# Nanobody design against a Patescibacteria GIY-YIG domain protein

The site on this GIY-YIG domain-containing protein from the Patescibacteria group mixes two kinds of chemistry. Aromatic and aliphatic side chains lie across its strands, loops and helices, with lysine, arginine and glutamate close beside them. A binder has to cover the nonpolar surface while accommodating charges of both signs. All structures and outcomes here are computed predictions, and binding has not been measured.

Target sequence: MFYVYILRTTANTLYSGQTNNLKRRVEEHATLGGRASKYIKRFLGCKLVYYEIWPTRSKAMRREIELKKLSHIEKETLIKQNQIPLTNF

Starting nanobody (VHH): QVQLVESGGGLVQAGGSLRLSCAASGSISGIPLDGWYRQAPGKQRELVAAIDDDGVSDYADSVKGRFTISRDNAKNTVYLQMNSLKPGDTAVYYCNLQQRSGLLFIGYWGQGTQVTVSS

A model of the two together, with the target as the first chain:
Amino acid sequence: MFYVYILRTTANTLYSGQTNNLKRRVEEHATLGGRASKYIKRFLGCKLVYYEIWPTRSKAMRREIELKKLSHIEKETLIKQNQIPLTNF
Amino acid sequence: QVQLVESGGGLVQAGGSLRLSCAASGSISGIPLDGWYRQAPGKQRELVAAIDDDGVSDYADSVKGRFTISRDNAKNTVYLQMNSLKPGDTAVYYCNLQQRSGLLFIGYWGQGTQVTVSS
Repeated sequence: MFYVYILRTTANTLYSGQTNNLKRRVEEHATLGGRASKYIKRFLGCKLVYYEIWPTRSKAMRREIELKKLSHIEKETLIKQNQIPLTNF
Repeated sequence: QVQLVESGGGLVQAGGSLRLSCAASGSISGIPLDGWYRQAPGKQRELVAAIDDDGVSDYADSVKGRFTISRDNAKNTVYLQMNSLKPGDTAVYYCNLQQRSGLLFIGYWGQGTQVTVSS
């Protein structure tokens, strides 16, 4: 199972990524340690605000590329329109 | 607007089978992404199975070989066949549908159906 996700930084910017373990990746970004990206480390933490599930890695990678093409407003629309349960992420 | 209605839950003995249905109605265009989730009391909602717009499926490790997701595009209905049920499968089961609109998705959730597996 593969996840394509969006994080919101403390500066209210939106970062997208892909992982096969969303819980671990969110924990890494929240603590600013381990394998957090250089972008996320710059902003002192972040919250999960959106994710999609793709059965294959290749589709998840293609979808991540699509998400990176979205404007900030388009990412906000995506988050608003999906109401994904984000409990304890 | 899309509405989702789950059905097929109930009480079953361990080792038994159930088939869940998620019927979608409303303005559906294209072939969506679909998933089944479950939430046991006091636990986080977890993914059980997913099926993409090409019909490729994958499963959580805890249900692989026992559960099968399938989709009937003509009926706008997604199924979860659950075999060899265990007490640990007891949960409320939710379906999720994500409809593509350009580079965006619009997501919908059902209200859930209870599955209870007695030992």

Numbering is sequential along each chain and follows no antibody scheme. Edits always refer to the binder. Each design is made from, and compared with, the parent, meaning the best design so far.

Design 1. p.Tyr59Phe + p.Ile106Arg ranks better than the starting nanobody and becomes the parent. In CDR2, Phe59 only grazes target Met1, as the tyrosine does. In CDR3, Arg106 takes over the isoleucine's place against target Gln81. Framework Gln44 gains contact with target Asn88, but the nearly unchanged contacts at the edited positions do not explain the gain.

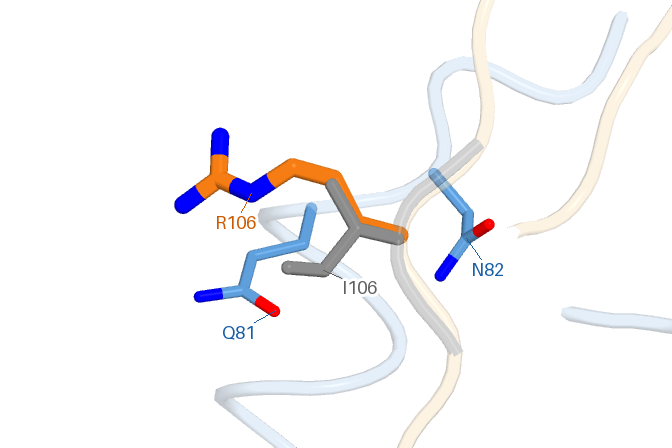
Close-up of p.Ile106Arg near target Gln81 and Asn82, with the old side chain gray, the new one orange and target residues blue. These views use one predicted model apiece and draw its polar contacts as dashes; only those that persist from model to model count as bonds in the text.

Design 2. With p.Val56Asp + p.Asp58Val + p.Leu103Ser the design ranks better, and all three edits carry forward. In CDR2, Asp56 settles against target Thr56, which the valine only brushes. Val58 gives up a hydrogen bond to the target Met1 backbone but stays against Met1 and Pro55, nonpolar neighbours that plausibly suit it. In CDR3, Ser103 keeps the backbone hydrogen bond to target Arg63 while losing contact with Glu66 and Leu70. No single edit can be credited.

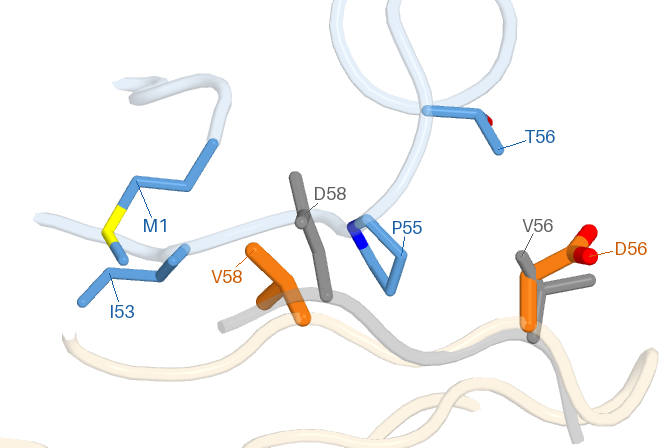
The edits p.Asp58Val + p.Val56Asp with target Met1, Ile53, Pro55 and Thr56.

Design 3. p.Ser103Glu + p.Leu104Tyr + p.Phe105Asp ranks far worse. Glu103 and Tyr104 make no lasting contact, so the hydrogen bond to target Arg63 and the leucine's cover of Leu70 and Glu74 disappear. Asp105 forms a salt bridge with target Arg63, but sits near the like charge of Glu66 and abandons the phenyl ring's contacts with Glu52 and Trp54. The bridge seems a poor trade for this much of CDR3's fit.

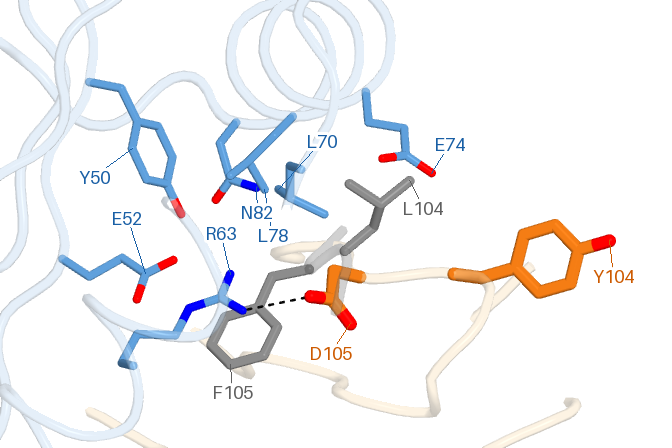
The edits p.Phe105Asp + p.Leu104Tyr with target Glu52, Arg63, Leu70 and Glu74.

Design 4. p.Asp54Trp + p.Ser103Arg ranks about level with the parent, which stays. The binder's new CDR2 tryptophan leans on target Lys59 in place of a salt bridge. Arg103 keeps the backbone bond to target Arg63 and reaches Glu66, Lys69 and Leu70. Repulsion from Lys69 or the lost bridge may offset that added contact.

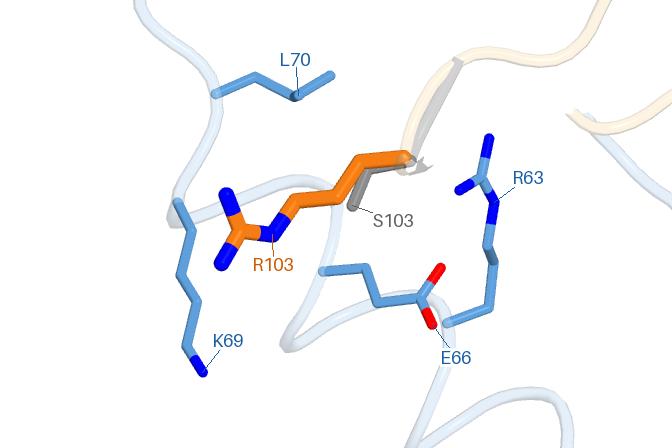
The edit p.Ser103Arg with target Arg63, Glu66, Lys69 and Leu70.

Design 5. The rank hardly moves with p.Asp52Thr + p.Ser103Asn + p.Phe105Leu, and the parent is kept. Thr52 stays against target Trp54 and Pro55. Binder positions 52 and 53 lose their salt bridges to target Lys59, while Asp56 gains one. Asn103 adds contact with target Glu66. Leu105 lets go of target Glu52 and Trp54 but retains Arg63 and the backbone bond to Asn82, suggesting that a nonpolar side chain can serve here without a ring.

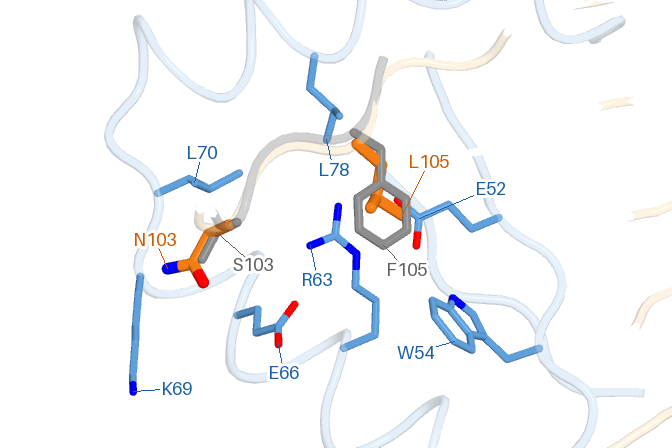
The edits p.Phe105Leu + p.Ser103Asn with target Glu52, Trp54, Arg63 and Glu66.

Design 6. p.Ala50Val + p.Ser103Leu ranks better and is the next parent. In CDR2, Val50 rests on target Ile53 and Pro55, which alanine scarcely reaches. Restoring Leu103 covers target Glu66, Lys69 and Leu70 while preserving the backbone bond to Arg63. Both edits probably bury more nonpolar surface, including the carbon stems of charged residues, though their shares cannot be separated.

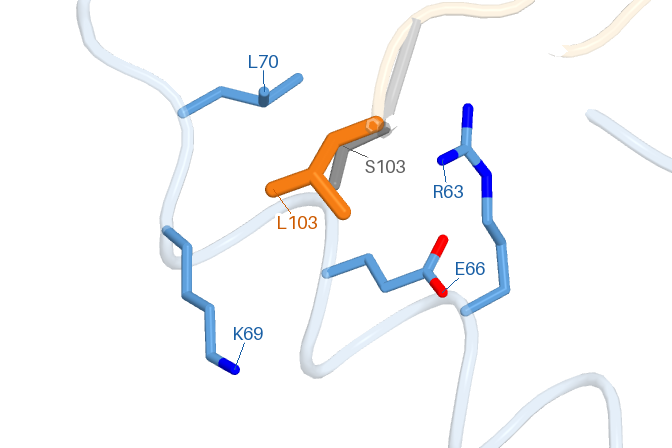
The edit p.Ser103Leu with target Arg63, Glu66, Lys69 and Leu70.

Design 7. p.Leu103Ala + p.Leu104Val + p.Phe105Asp ranks far below the parent. Ala103 and Val104 lose steady hold of the target, uncovering Glu66, Lys69, Leu70, Glu74 and Thr77. Asp105 again pairs with target Arg63 but loses the ring's contacts and the backbone bond to Asn82. As in design 3, an ion pair apparently cannot replace this nonpolar stretch of CDR3.

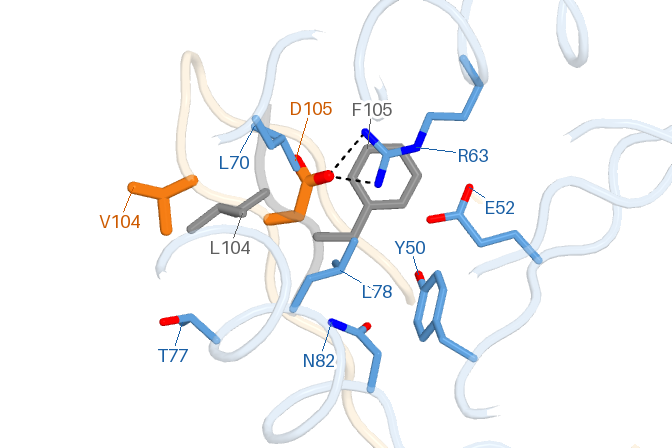
The edits p.Phe105Asp + p.Leu104Val with target Glu52, Arg63, Leu70 and Thr77.

Design 8. The combination p.Val58Ile + p.Arg100Lys + p.Leu104Arg ranks worse. Ile58 keeps target Met1 and Pro55. In CDR3, Lys100 keeps the salt bridge to target Glu66 and avoids the arginine's close approach to Arg63. Arg104 touches the same residues as the leucine, but brings a charge beside target Leu70. That mismatch, or the lost backbone hydrogen bond between binder Gly107 and target Gln81, may account for the drop.

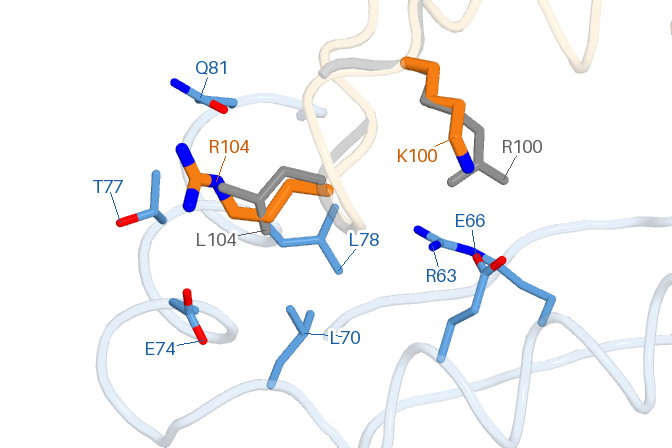
The edits p.Leu104Arg + p.Arg100Lys with target Arg63, Glu66, Leu70 and Glu74.

Design 9. p.Leu33Thr + p.Arg106Tyr leaves the rank essentially unchanged and is not carried forward. In CDR1, Thr33 lies against target Trp54 as the leucine does, now joined by binder Pro32. Tyr106 keeps the contact with target Gln81. Both contacts evidently survive a sizeable change of side chain.

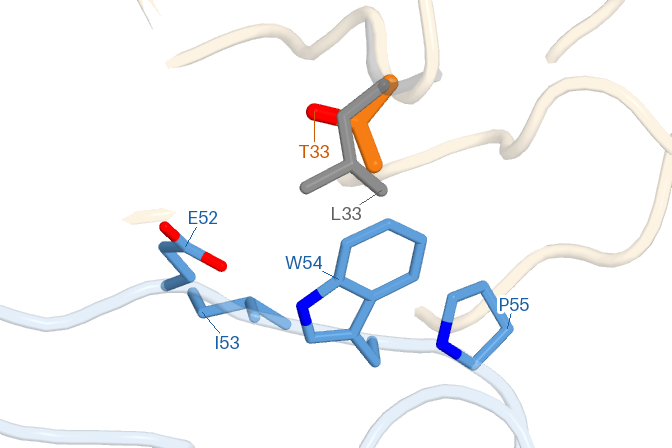
The edit p.Leu33Thr with target Glu52, Ile53, Trp54 and Pro55.

Design 10. With p.Pro32Tyr + p.Val58Asn, the design ranks worse. Tyr32 loses the proline's faint contact with target Trp54. Asn58 stays against target Met1 and Pro55 and adds a hydrogen bond to the Pro55 backbone, while binder Asp52 slips off target Trp54. The new bond may not repay placing a polar group on a nonpolar patch, or CDR1 may need the proline's rigidity.

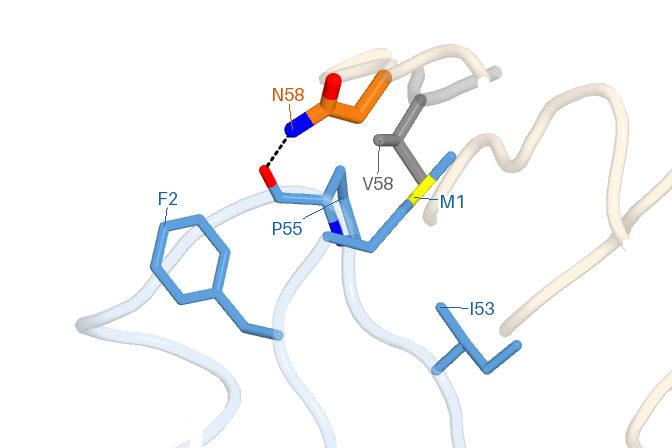
The edit p.Val58Asn with target Met1, Phe2, Ile53 and Pro55.

Design 11. p.Pro32Asn + p.Asp56Leu also ranks worse. Asn32 finds no stable partner, and Leu56 keeps target Pro55 but loses Thr56. Binder Val50 also comes away from target Pro55. A second decline on replacing Pro32 hints at a role in loop shape, although neither design isolates it.

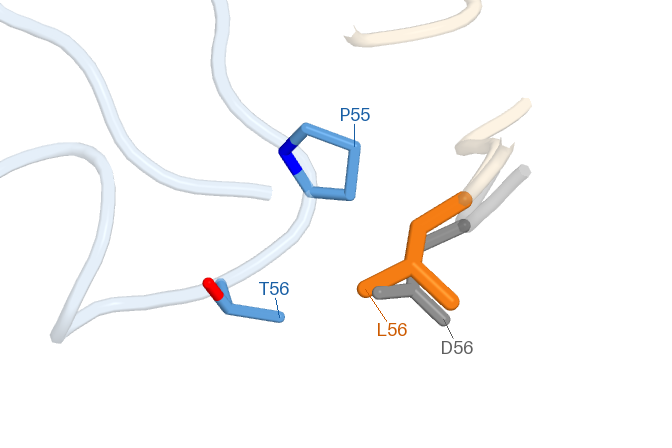
The edit p.Asp56Leu with target Pro55 and Thr56.

Design 12. p.Leu104Tyr + p.Phe105Tyr ranks worse than the parent. Tyr105 reproduces the phenylalanine's contacts, whereas Tyr104 keeps target Glu74 and Thr77 but misses Leu70. Binder Gly107 loses its backbone bond to target Gln81. The bulkier, more polar side chains may unseat this end of CDR3.

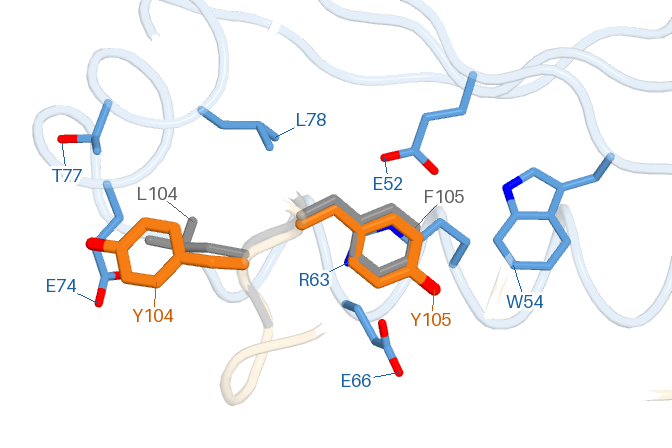
The edits p.Phe105Tyr + p.Leu104Tyr with target Trp54, Arg63, Glu74 and Thr77.

Design 13. The pair p.Val50Asp + p.Arg106Leu ranks worse. Leu106 still meets target Gln81. Asp50 leaves target Pro55 and only skims Ile53, and framework Leu47 loses target Met1. A carboxylate facing this nonpolar patch is the likelier cause, since it must shed water without gaining a partner.

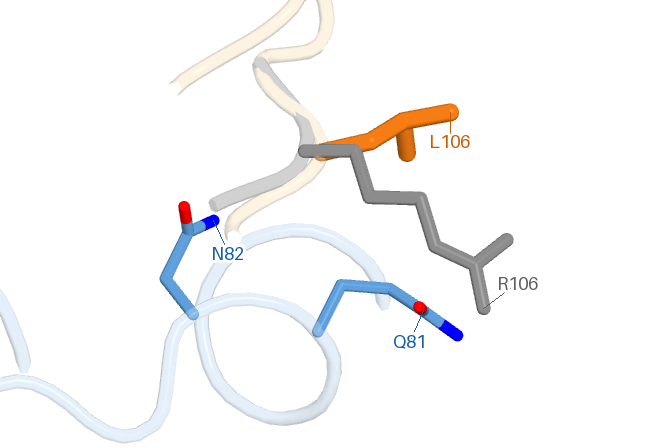
The edit p.Arg106Leu with target Gln81 and Asn82.

Design 14. p.Asp54Lys + p.Leu103Met ranks much like the parent, which remains. Met103 repeats the leucine's contacts, as suits a similar nonpolar side chain. Binder Lys54 touches target Lys59 without the former salt bridge. Together with design 4, this suggests that the bridge from position 54 is dispensable, perhaps because other aspartates lie nearby.

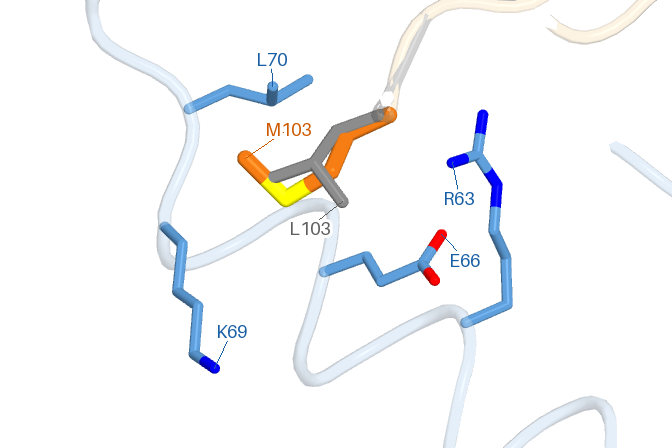
The edit p.Leu103Met with target Arg63, Glu66, Lys69 and Leu70.

Design 15. With p.Phe59Ala + p.Phe105His the design ranks far worse. Ala59, like the phenylalanine, hardly meets target Met1. His105 leaves target Glu52, Trp54 and Arg63 to hydrogen-bond with Tyr50, and its backbone bond moves from Asn82 to Gln81. The whole binder shifts, and its Leu33 loses target Trp54. The polar ring probably fails to hold the phenylalanine's seat, though removing Phe59 could also disturb the nanobody itself.

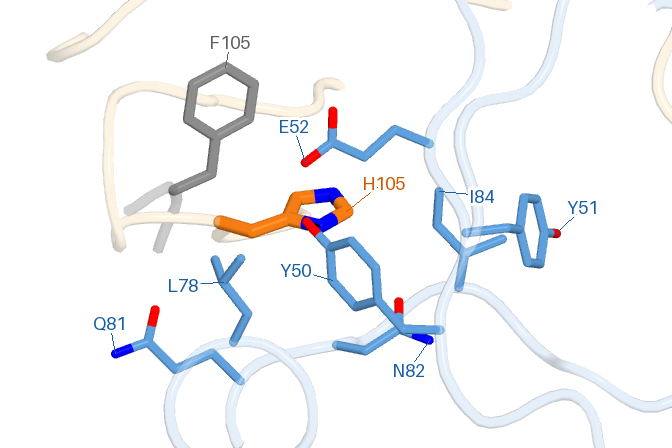
The edit p.Phe105His with target Tyr50, Glu52, Gln81 and Asn82.

Design 16. p.Asp56Ala + p.Gln98Lys makes no real difference to the rank and is set aside. Ala56 keeps target Pro55 but loses Thr56. In CDR3, Lys98 hydrogen-bonds to target Asn82, which the parent's glutamine only brushes. The changes may cancel, or each may matter little.

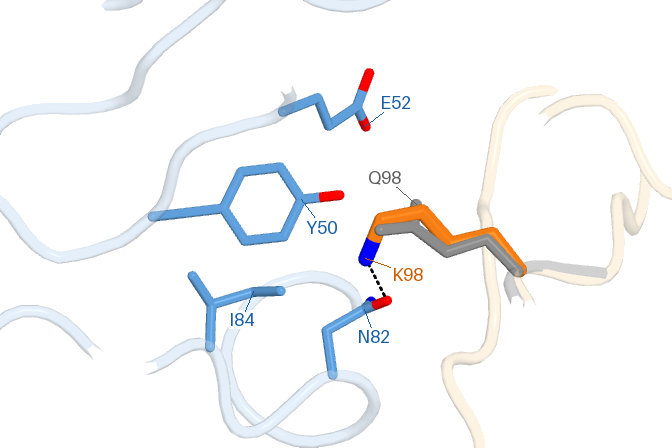
The edit p.Gln98Lys with target Tyr50, Glu52, Asn82 and Ile84.

Design 17. p.Leu33Tyr + p.Val58Asp ranks worse. Tyr33 keeps target Trp54, extends to Ile53 and hydrogen-bonds to its backbone. Asp58 regains the starting design's bond to the target Met1 backbone, while binder Val50 trades target Ile53 for Met1. As in design 10, added hydrogen bonds may not compensate for polar groups on this nonpolar surface.

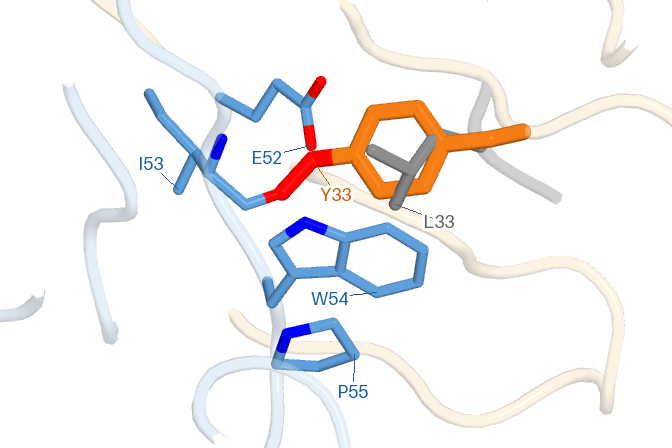
The edit p.Leu33Tyr with target Glu52, Ile53, Trp54 and Pro55.

Design 18. For p.Val50Ala + p.Gln98Lys + p.Arg106Thr the rank is about even, so the parent stands. Ala50 largely withdraws from target Ile53 and Pro55, while Lys98 and Thr106 hydrogen-bond to target Asn82 and Gln81, respectively. These bonds may offset the lost contact, or the valine may contribute only modestly.

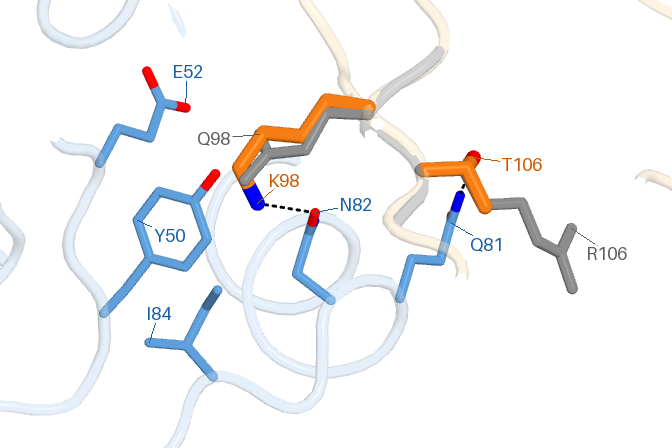
The edits p.Gln98Lys + p.Arg106Thr with target Glu52, Gln81 and Asn82.

Design 19. p.Leu33Tyr + p.Arg106Pro ranks worse. Tyr33 touches target Glu52 as well as Trp54, while binder Phe105 loses Glu52, perhaps through crowding. Pro106 stays against target Gln81, but neighbouring Gly107 loses its backbone bond to that residue, possibly because proline restricts the loop.

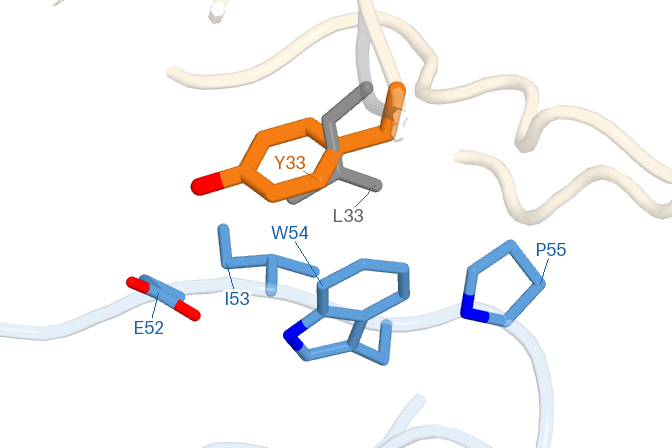
The edit p.Leu33Tyr with target Glu52, Ile53, Trp54 and Pro55.

The best design overall is design 6, which ranks far better than the start and has a confidently predicted interface. Its net edits are p.Ala50Val + p.Val56Asp + p.Asp58Val + p.Tyr59Phe + p.Ile106Arg.

Final sequence: QVQLVESGGGLVQAGGSLRLSCAASGSISGIPLDGWYRQAPGKQRELVAVIDDDGDSVFADSVKGRFTISRDNAKNTVYLQMNSLKPGDTAVYYCNLQQRSGLLFRGYWGQGTQVTVSS

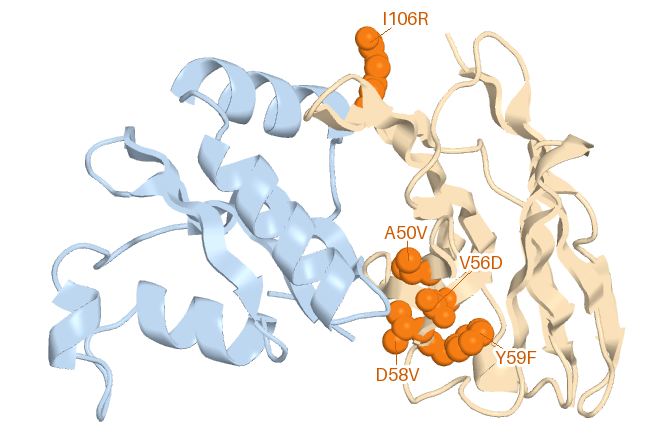
The whole final complex, with the target pale blue, the binder pale orange and side chains that differ from the start as orange spheres.

Because edits always come in groups, the preferences at single positions are inferences. The predictions chiefly favor a nonpolar CDR3 segment. Binder Phe105 sits against target Glu52, Trp54 and Arg63, and Leu104 covers Leu70, Glu74 and Thr77. Leucine is tolerated at 105, but every design replacing Leu104 ranks worse. Binder position 103 is more permissive, with leucine or methionine covering the neighbouring helix. Backbone hydrogen bonds from this loop to target Arg63, Gln81 and Asn82 appear worth preserving.

On the target's Met1, Ile53 and Pro55 patch, the predictions favor compact nonpolar side chains, with valine at binder positions 50 and 58. They also favor keeping Pro32, with leucine or threonine at 33 against target Trp54. Acidic CDR2 residues pair with target Lys59, though individual bridges seem replaceable. Binder Arg100 pairs with target Glu66, and position 106 accepts arginine, tyrosine or threonine.

The predictions disfavor aspartate or histidine at binder position 105 most strongly, followed by aspartate at 50, polar residues at 58, tyrosine at 33 and proline at 106. At this site, a new hydrogen bond or salt bridge is rarely predicted to repay the loss of a good nonpolar fit.